# Fitting a helical minibinder to MraZ

The site on the bacterial transcriptional regulator MraZ posed a problem of mixed chemistry. Leucine, valine and phenylalanine side chains lay among charged and polar groups, so a binder had to cover greasy surface while keeping nearby hydrogen-bonding partners satisfied. The starting point was a minibinder of 71 residues with four helices. All structures and effects on binding described here were computed, and none was measured.

Target sequence: MLIGEFRHNLDPKGRITIPSKFRDDLSVFVMTKGLDNCLFLYPKDQWEKIEDKLKELPMTNKAVRSFVRTFFSGAVDCVLDKQGRVLIAENLRDYASLEDKCVIIGLSNRAEVWSEDNWNKYNEEEALSYEELAEKMSELGI

Starting binder: MSEEETKEIVPFIAKKTGLVSPEDAEIFAKMDIKQKVKALKIIKKRTSNPKKKKVAEVLISLLEEEIKKQQ

Predicted structure:
């Protein structure tokens, strides 16, 4: 079950330990770039659902092609080692600013890996934006 | 793309990419097409993140094409 927040450090070789609670769902998974300078970890079955849905997009649309290229860029298949660790490639570590202290969170259909600094910034900014967005949606009668 | 396909894929992508939070995903999915466009334009305007802008743009494009077909 991908639920919870866990703190682990990146080791000197660029590996991170996946929380034991997540290992059944993340025995085989895809690691991708997230939207907020973090990494997304999709269980393989969830990734396959995403791939199938993206095939429905009209590839004649320029915005669609740009989105698909961006979304699949840097995606890699991953398997945990015997100690429940995964190597994070240097380009993905650079994208997410992963150097030492990391936060791993579960969001039901995916997990996310954040640097501790980026996670703290995200939570500060999101709290302010969430209230404003909720106000706008209320004005739309939602 | 058909109207049915658009109605399914837009909320799916918004949720799976993380453009909308898990808490907001149900609310977003229940919006009508014009409400979805307005919400996405708000997200696009508010964010400084170019990846979020790009996801919002593609979803807006799909929805606006569907609106044109209904005119």
């Amino acid at each position: 079950m991908l639920i919870g927040e866990f703190r682990h450090n990146l080791d000197p070789k660029g590996r991170i330990t996946i929380p034991s609670k997540f290992r059944d769902d993340l025995s085989v998974f895809v690691m991708t770039k997230g939207l907020d300078n973090c990494l997304f970890l999709y269980p393989k079955d969830q990734w396959e659902k995403i791939e199938d849905k993206l095939k429905e997009l009209p590839m004649t649309n320029k915005a669609v092609r740009s989105f698909v290229r961006t979304f699949f860029s840097g995606a890699v298949d991953c398997v945990l080692d015997k100690q429940g660790r995964v190597l994070i490639a240097e380009n993905l570590r650079d994208y997410a600013s992963l150097e030492d202290k990391c936060v791993i969170i579960g969001l039901s259909n995916r997990a996310e890996v954040w640097s501790e600094d980026n996670w703290n910034k995200y939570n500060e900014e999101e709290a302010l934006s969430y209230e404003e967005l909720a106000e706008k949606m209320s004005e739309l009668g939602i | 793309m058909s109207e049915e396909e658009t109605k399914e894929i837009v909320p799916f992508i918004a949720k799976k990419t993380g453009l909308v939070s898990p808490e907001d995903a149900e609310i977003f999915a229940k919006m009508d097409i014009k409400q979805k466009v307005k919400a996405l334009k708000i997200i696009k305007k508010r964010t400084s993140n170019p990846k979020k802008k790009k996801v919002a743009e593609v979803l807006i494009s799909l929805l606006e094409e569907e609106i044109k077909k209904q005119q």

## 1. R46K

With R46K, the modelled interaction was essentially unchanged. Arg46, in binder helix 3, had rested against target Glu132 and formed a salt bridge with it. Lysine did both too, suggesting that either long, positive side chain could serve. The replacement was not kept.

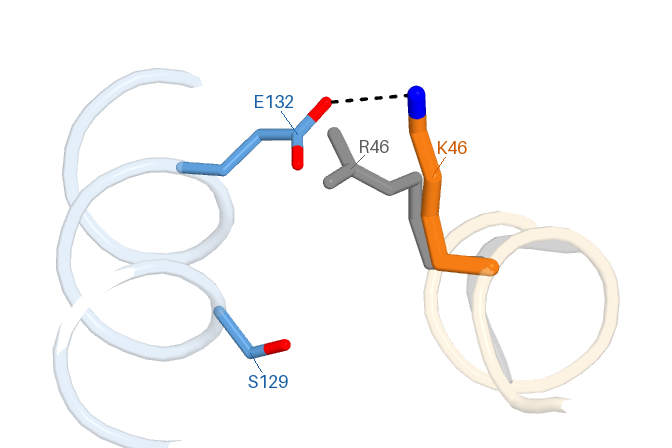
R46K beside target Ser129 and Glu132, with the old side chain gray, the new one orange and target residues blue. Only one of the repeated predictions is pictured each time, with dashes for its possible hydrogen bonds; only those that persist from model to model count as bonds in the text.

## 2. I13N

The I13N variant scored far below the starting design, and its position on the target became uncertain. Ile13, in helix 1, had nestled against target Leu54, Leu57 and Phe67. That hydrophobic cluster probably offered a polar amide nothing to replace the water it would shed.

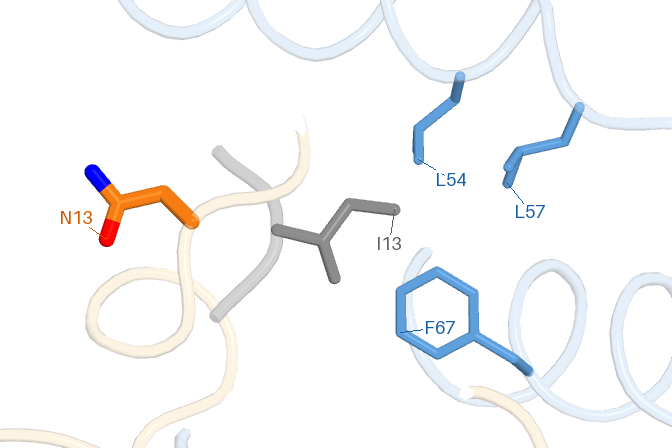
I13N, laid onto the earlier design's pose, with target Leu54, Leu57 and Phe67.

## 3. I42V and K52Y

Together, I42V and K52Y made the modelled interaction much weaker and left no reliable binding arrangement. Ile42 in helix 3 had touched target Lys136, while Lys52 in helix 4 had lain against target Leu35 and paired with Asp36. Tyrosine could not supply that salt bridge, a plausible cost, but neither replacement was tested alone.

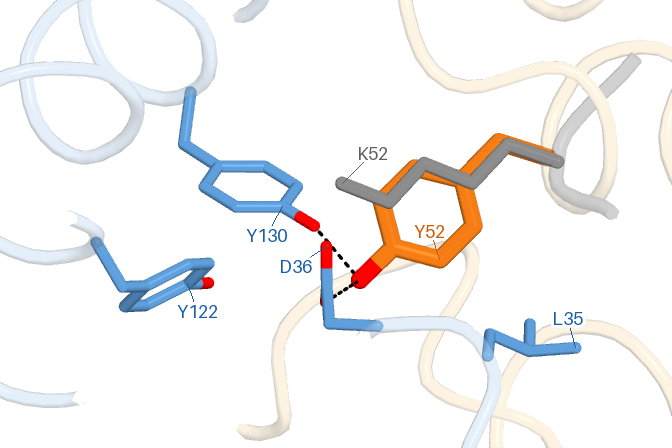
K52Y with target Leu35, Asp36, Tyr122 and Tyr130.

## 4. K15L

K15L scored level with the starting design and was set aside. This helix 1 residue hydrogen-bonded to target Arg110 through its backbone, so the bond survived the change of side chain.

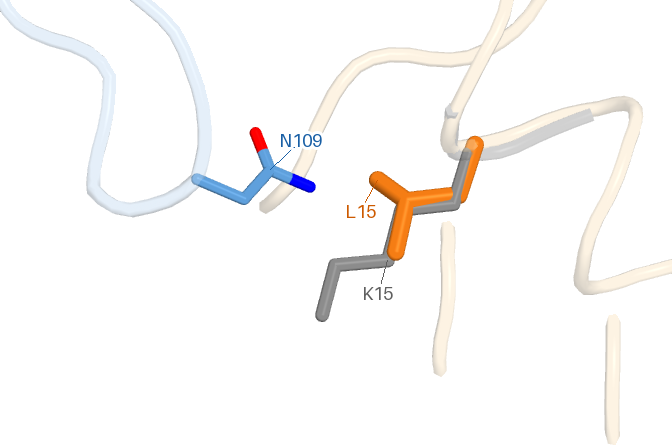
K15L near target Asn109.

## 5. A39L

A39L made no clear difference to the score. Ala39 in helix 3 had only grazed target Leu140, whereas leucine reached Leu133 and Met137. Binder Ile27 and Met31, however, lost contact with target Ile142, which may have cancelled the gain. Alanine stayed.

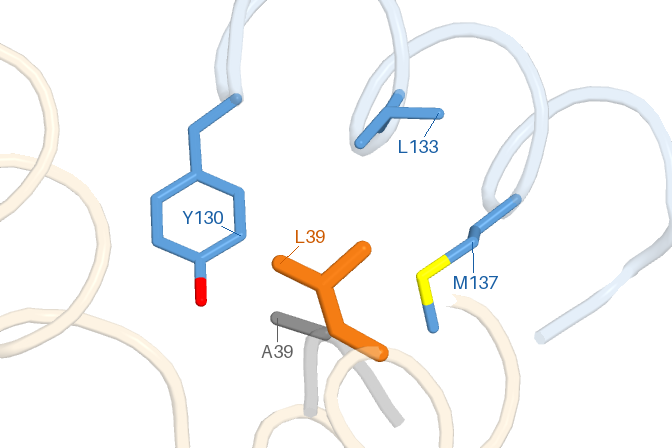
A39L with target Tyr130, Leu133 and Met137.

## 6. L62A

The modelled interaction became far weaker with L62A, and the binder could no longer be placed with confidence. Leu62 in helix 4 had leaned on target Pro58. A lone methyl group was probably too short to cover this nonpolar loop residue.

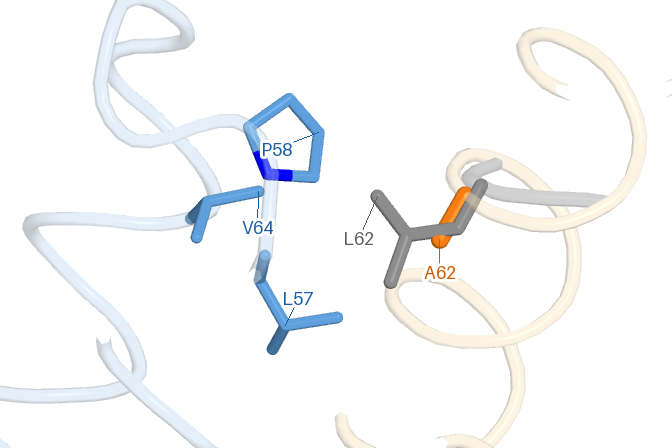
L62A with target Leu57, Pro58 and Val64.

## 7. K15D

K15D scored above the starting design and became the best design so far. The backbone bond to target Arg110 persisted. Elsewhere, binder Lys16 met target Asn109 and binder Pro22 met Leu107, although the binder's Ile27 and Val58 lost their contacts with Ile142 and Val64, respectively.

Since leucine had changed little here, simply removing the positive charge seemed insufficient. Aspartate may have suited the neighborhood of Arg110, but no new salt bridge appeared to confirm this.

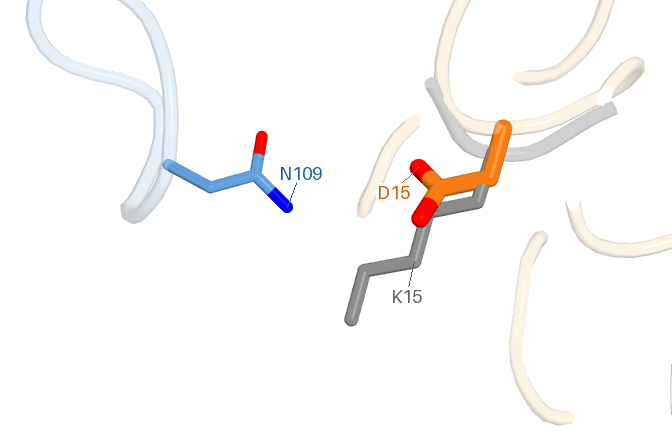
K15D near target Asn109.

## 8. E23R and K54L

Combining E23R with K54L strengthened the modelled interaction, and both were carried forward. Position 23 in helix 2 only brushed target Tyr130, before and after. In helix 4, Lys54 had by then been making only faint contact with target Ser66 and Thr70, whereas leucine settled against Ala63, Ser66 and Phe67. Binder Val58 also regained target Val64, and binder Phe12 reached Lys49.

Covering a largely nonpolar patch with leucine was the likelier explanation, though the pairing left this unproven.

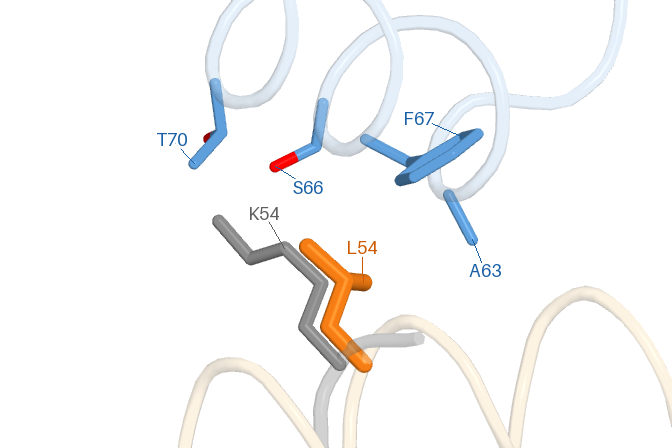
K54L with target Ala63, Ser66, Phe67 and Thr70.

## 9. I42D

I42D scored about the same as the best design so far and was not retained. Aspartate largely gave up isoleucine's contact with target Lys136 without forming a salt bridge, and binder Arg46 lost its bridge to Glu132. Such tolerance suggested that this part of helix 3 contributed little, and pointed indirectly to K52Y as the trouble in variant 3.

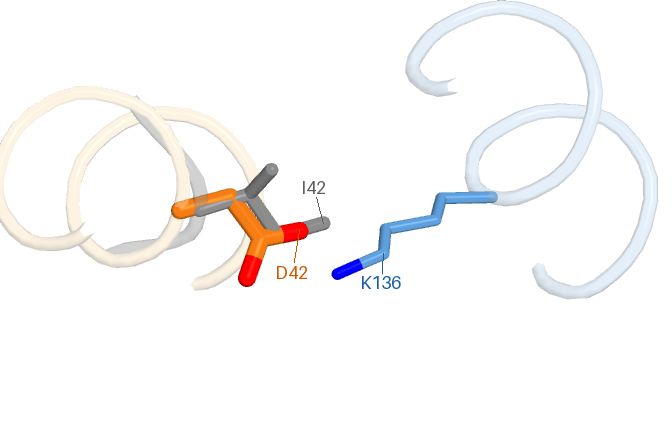
I42D beside target Lys136.

## 10. I9H and V58F

The variant carrying I9H and V58F scored below the best design so far. In helix 1, position 9 traded target Leu57 for Lys53 and Glu56, hydrogen-bonding to the latter. In helix 4, Phe58 added Leu57 and Phe67 to valine's partners, Ala63 and Val64.

Meanwhile, binder Ile13, Thr17 and Leu54 lost touch with target Leu54, Leu35 and Phe67, respectively. The large ring may have crowded its neighbors, or histidine may have been too polar.

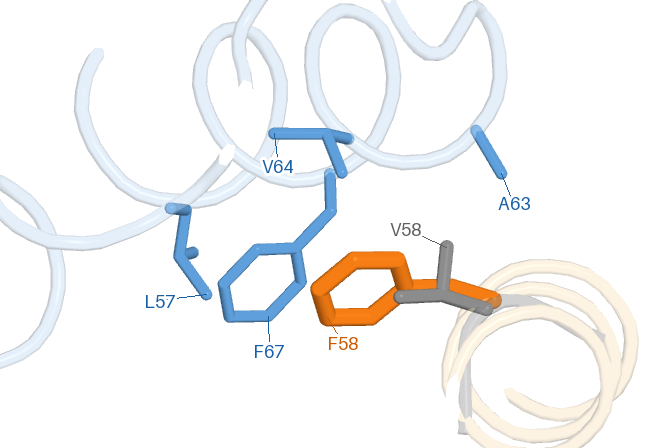
V58F with target Leu57, Ala63, Val64 and Phe67.

## 11. K16N

With K16N, the modelled interaction grew stronger, giving a new best design so far. Like lysine, asparagine at this helix 1 position touched target Ile50 and hydrogen-bonded to Gln46 and, through its backbone, Tyr42. It lost the backbone bond to Arg110 but turned a simple contact with Asn109 into a hydrogen bond. A compact amide, able to both donate and accept, plausibly fitted this polar corner better.

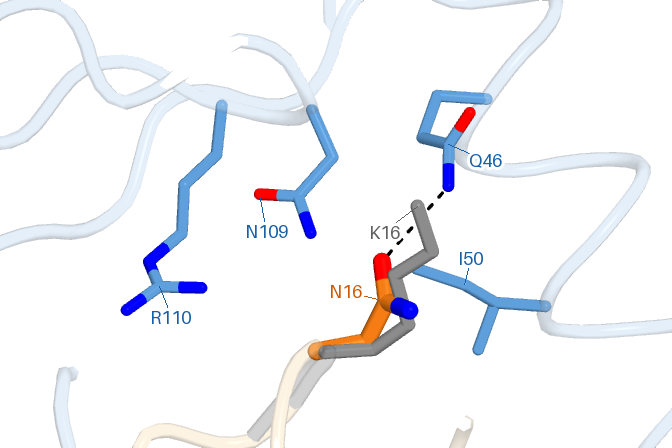
K16N with target Gln46, Ile50, Asn109 and Arg110.

## 12. R23L

R23L left the score much where it was, and arginine remained. Arg23 in helix 2 had no consistent partner on the target, and leucine merely skimmed Tyr130. This indifference further favored Leu54 as the source of the gain in variant 8.

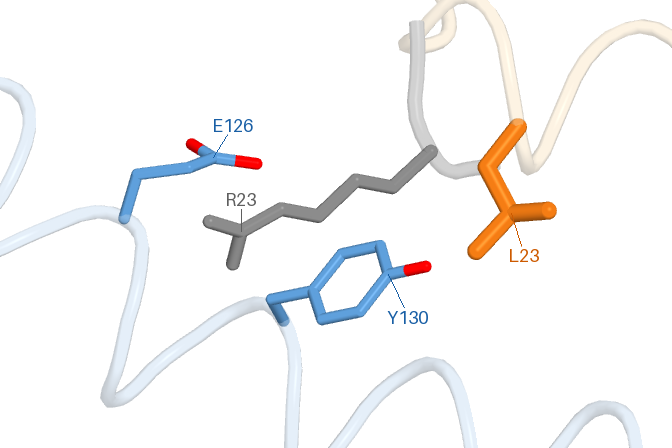
R23L near target Glu126 and Tyr130.

## 13. E5R and S61V

E5R and S61V together scored above the best design so far, and both were kept. In helix 1, Glu5 had sat close to the equally negative target Glu56. Arginine formed a salt bridge there, although it also approached the positive Lys53. In helix 4, Val61 gave up serine's hydrogen bond to target Asn61.

Binder Ile9 shifted from target Leu57 to Glu56, and binder Ile13 lost target Leu54. Turning repulsion into attraction offered a likely reason for the gain, but valine's share was unknown.

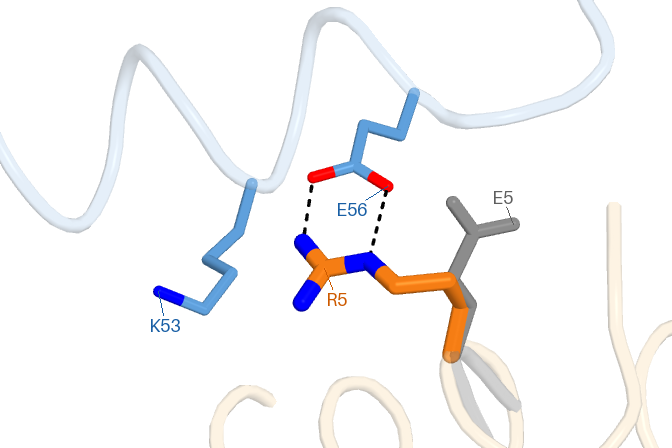
E5R with target Lys53 and Glu56.

## 14. R5K and I27L

The modelled interaction held steady under R5K and I27L, so neither was adopted. Lys5 lost the salt bridge to target Glu56, while Leu27 in helix 2 made firmer contact with Ile142 and binder Ile9 returned to Leu57. These changes may have balanced out. Alternatively, avoiding a negative charge at position 5 may have mattered more than the bridge itself.

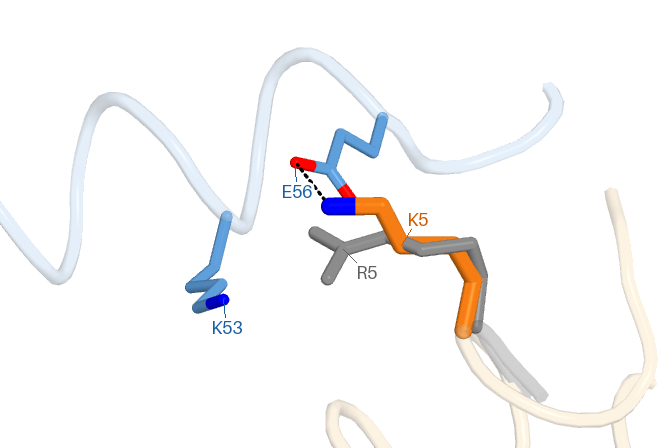
R5K with target Lys53 and Glu56.

## 15. I27M

I27M scored on a par with the best design so far and was dropped. Methionine lost even isoleucine's faint contact with target Ile142. Nearby, binder Ser21 gained a hydrogen bond to target Glu126, but binder Asp24 drew close to the same negative charge. Position 27 appeared peripheral.

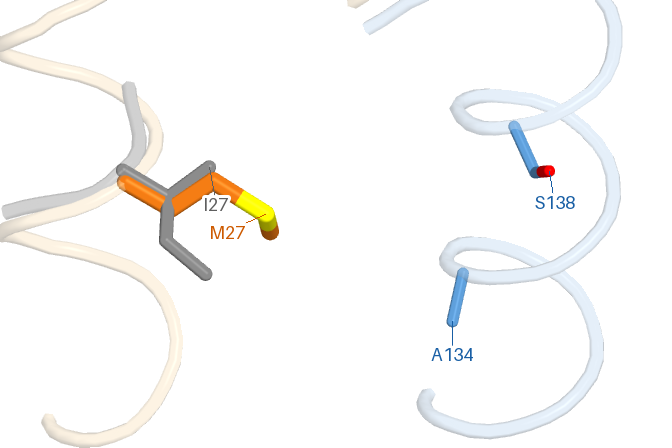
I27M near target Ala134 and Ser138.

## 16. P22L and L62F

Pairing P22L with L62F weakened the modelled interaction sharply. Pro22 in helix 2 had rested on target Leu107, which leucine scarcely reached. Phe62 in helix 4 kept leucine's partners, Leu57 and Pro58. Binder Glu8 lost its salt bridge to Lys53, although binder Ile13 regained target Leu54.

These shifts did not readily explain so large a drop. Losing proline's rigidity or accommodating the aromatic ring could each have contributed.

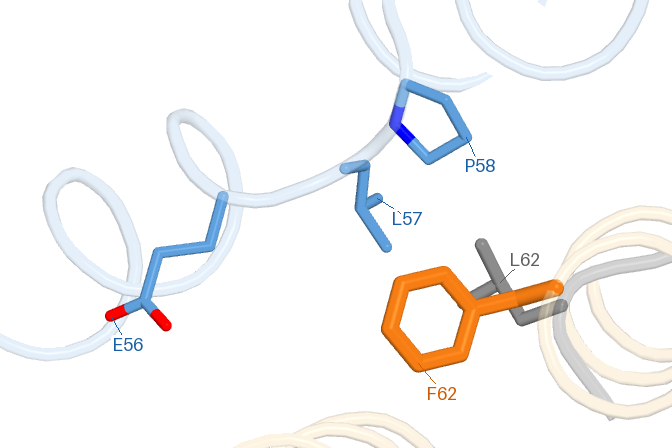
L62F with target Glu56, Leu57 and Pro58.

## 17. L19Q and V55I

The L19Q and V55I variant scored below the best design so far. Position 19, in a binder loop, stayed at the fringe of target Leu35, with glutamine also brushing Tyr130. Ile55 in helix 4 touched Leu35 and Phe67 just as valine had, and binder Glu8 eased away from Lys53. The contacts revealed no clear cause, though added polarity or bulk near Leu35 was a possibility.

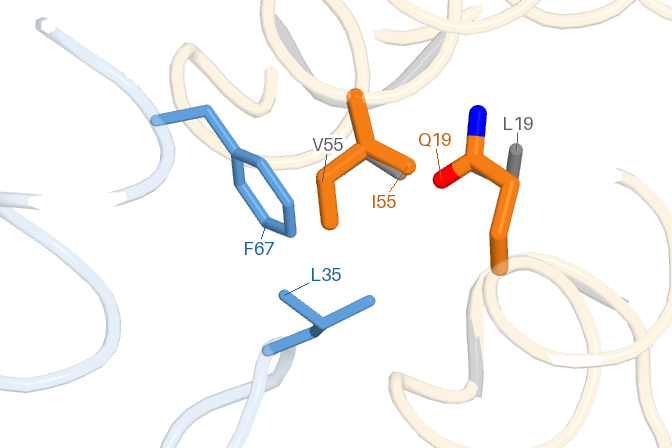
V55I and L19Q with target Leu35 and Phe67.

## What the predictions favored

The best design overall was variant 13, which carried E5R, K15D, K16N, E23R, K54L and S61V. It scored far above the starting design, and its interface was predicted with confidence.

Final binder: MSEERTKEIVPFIADNTGLVSPRDAEIFAKMDIKQKVKALKIIKKRTSNPKKKLVAEVLIVLLEEEIKKQQ

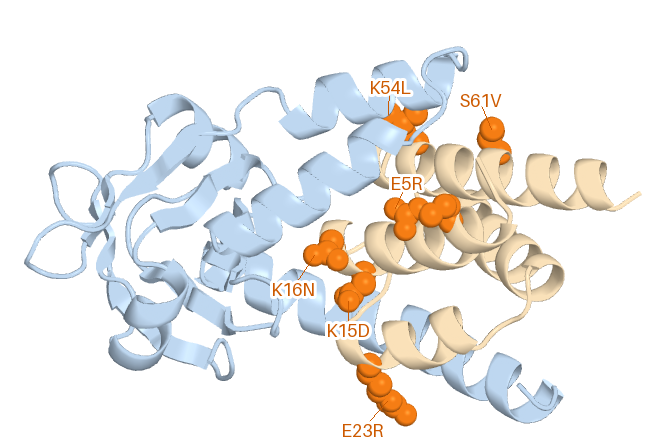
The final complex, with the target pale blue, the binder pale orange and side chains that differ from the start shown as orange spheres.

The predictions favored a hydrophobic core built from helices 1 and 4. Binder Ile13, Leu54, Val55 and Val58 gathered around target Phe67, while Phe12 covered Ile50 and Leu62 covered Leu57 and Pro58. Aliphatic side chains of moderate size suited this core. Polarity at 13 and truncation at 62 were very costly, and enlarging 55, 58 or 62 gave lower scores, though always alongside a second replacement.

Around that core, the models favored matched polar groups. Asp15 and Asn16 both hydrogen-bonded to target Asn109 in the final complex, Arg5 paired with Glu56, Glu8 with Lys53, and Lys52 with Asp36. A negative charge facing Glu56 and the loss of Lys52 or Pro22 looked best avoided, on evidence from paired replacements. Binder positions 23, 27, 39, 42 and 46 tolerated change, but added contacts there brought no predicted gain in affinity.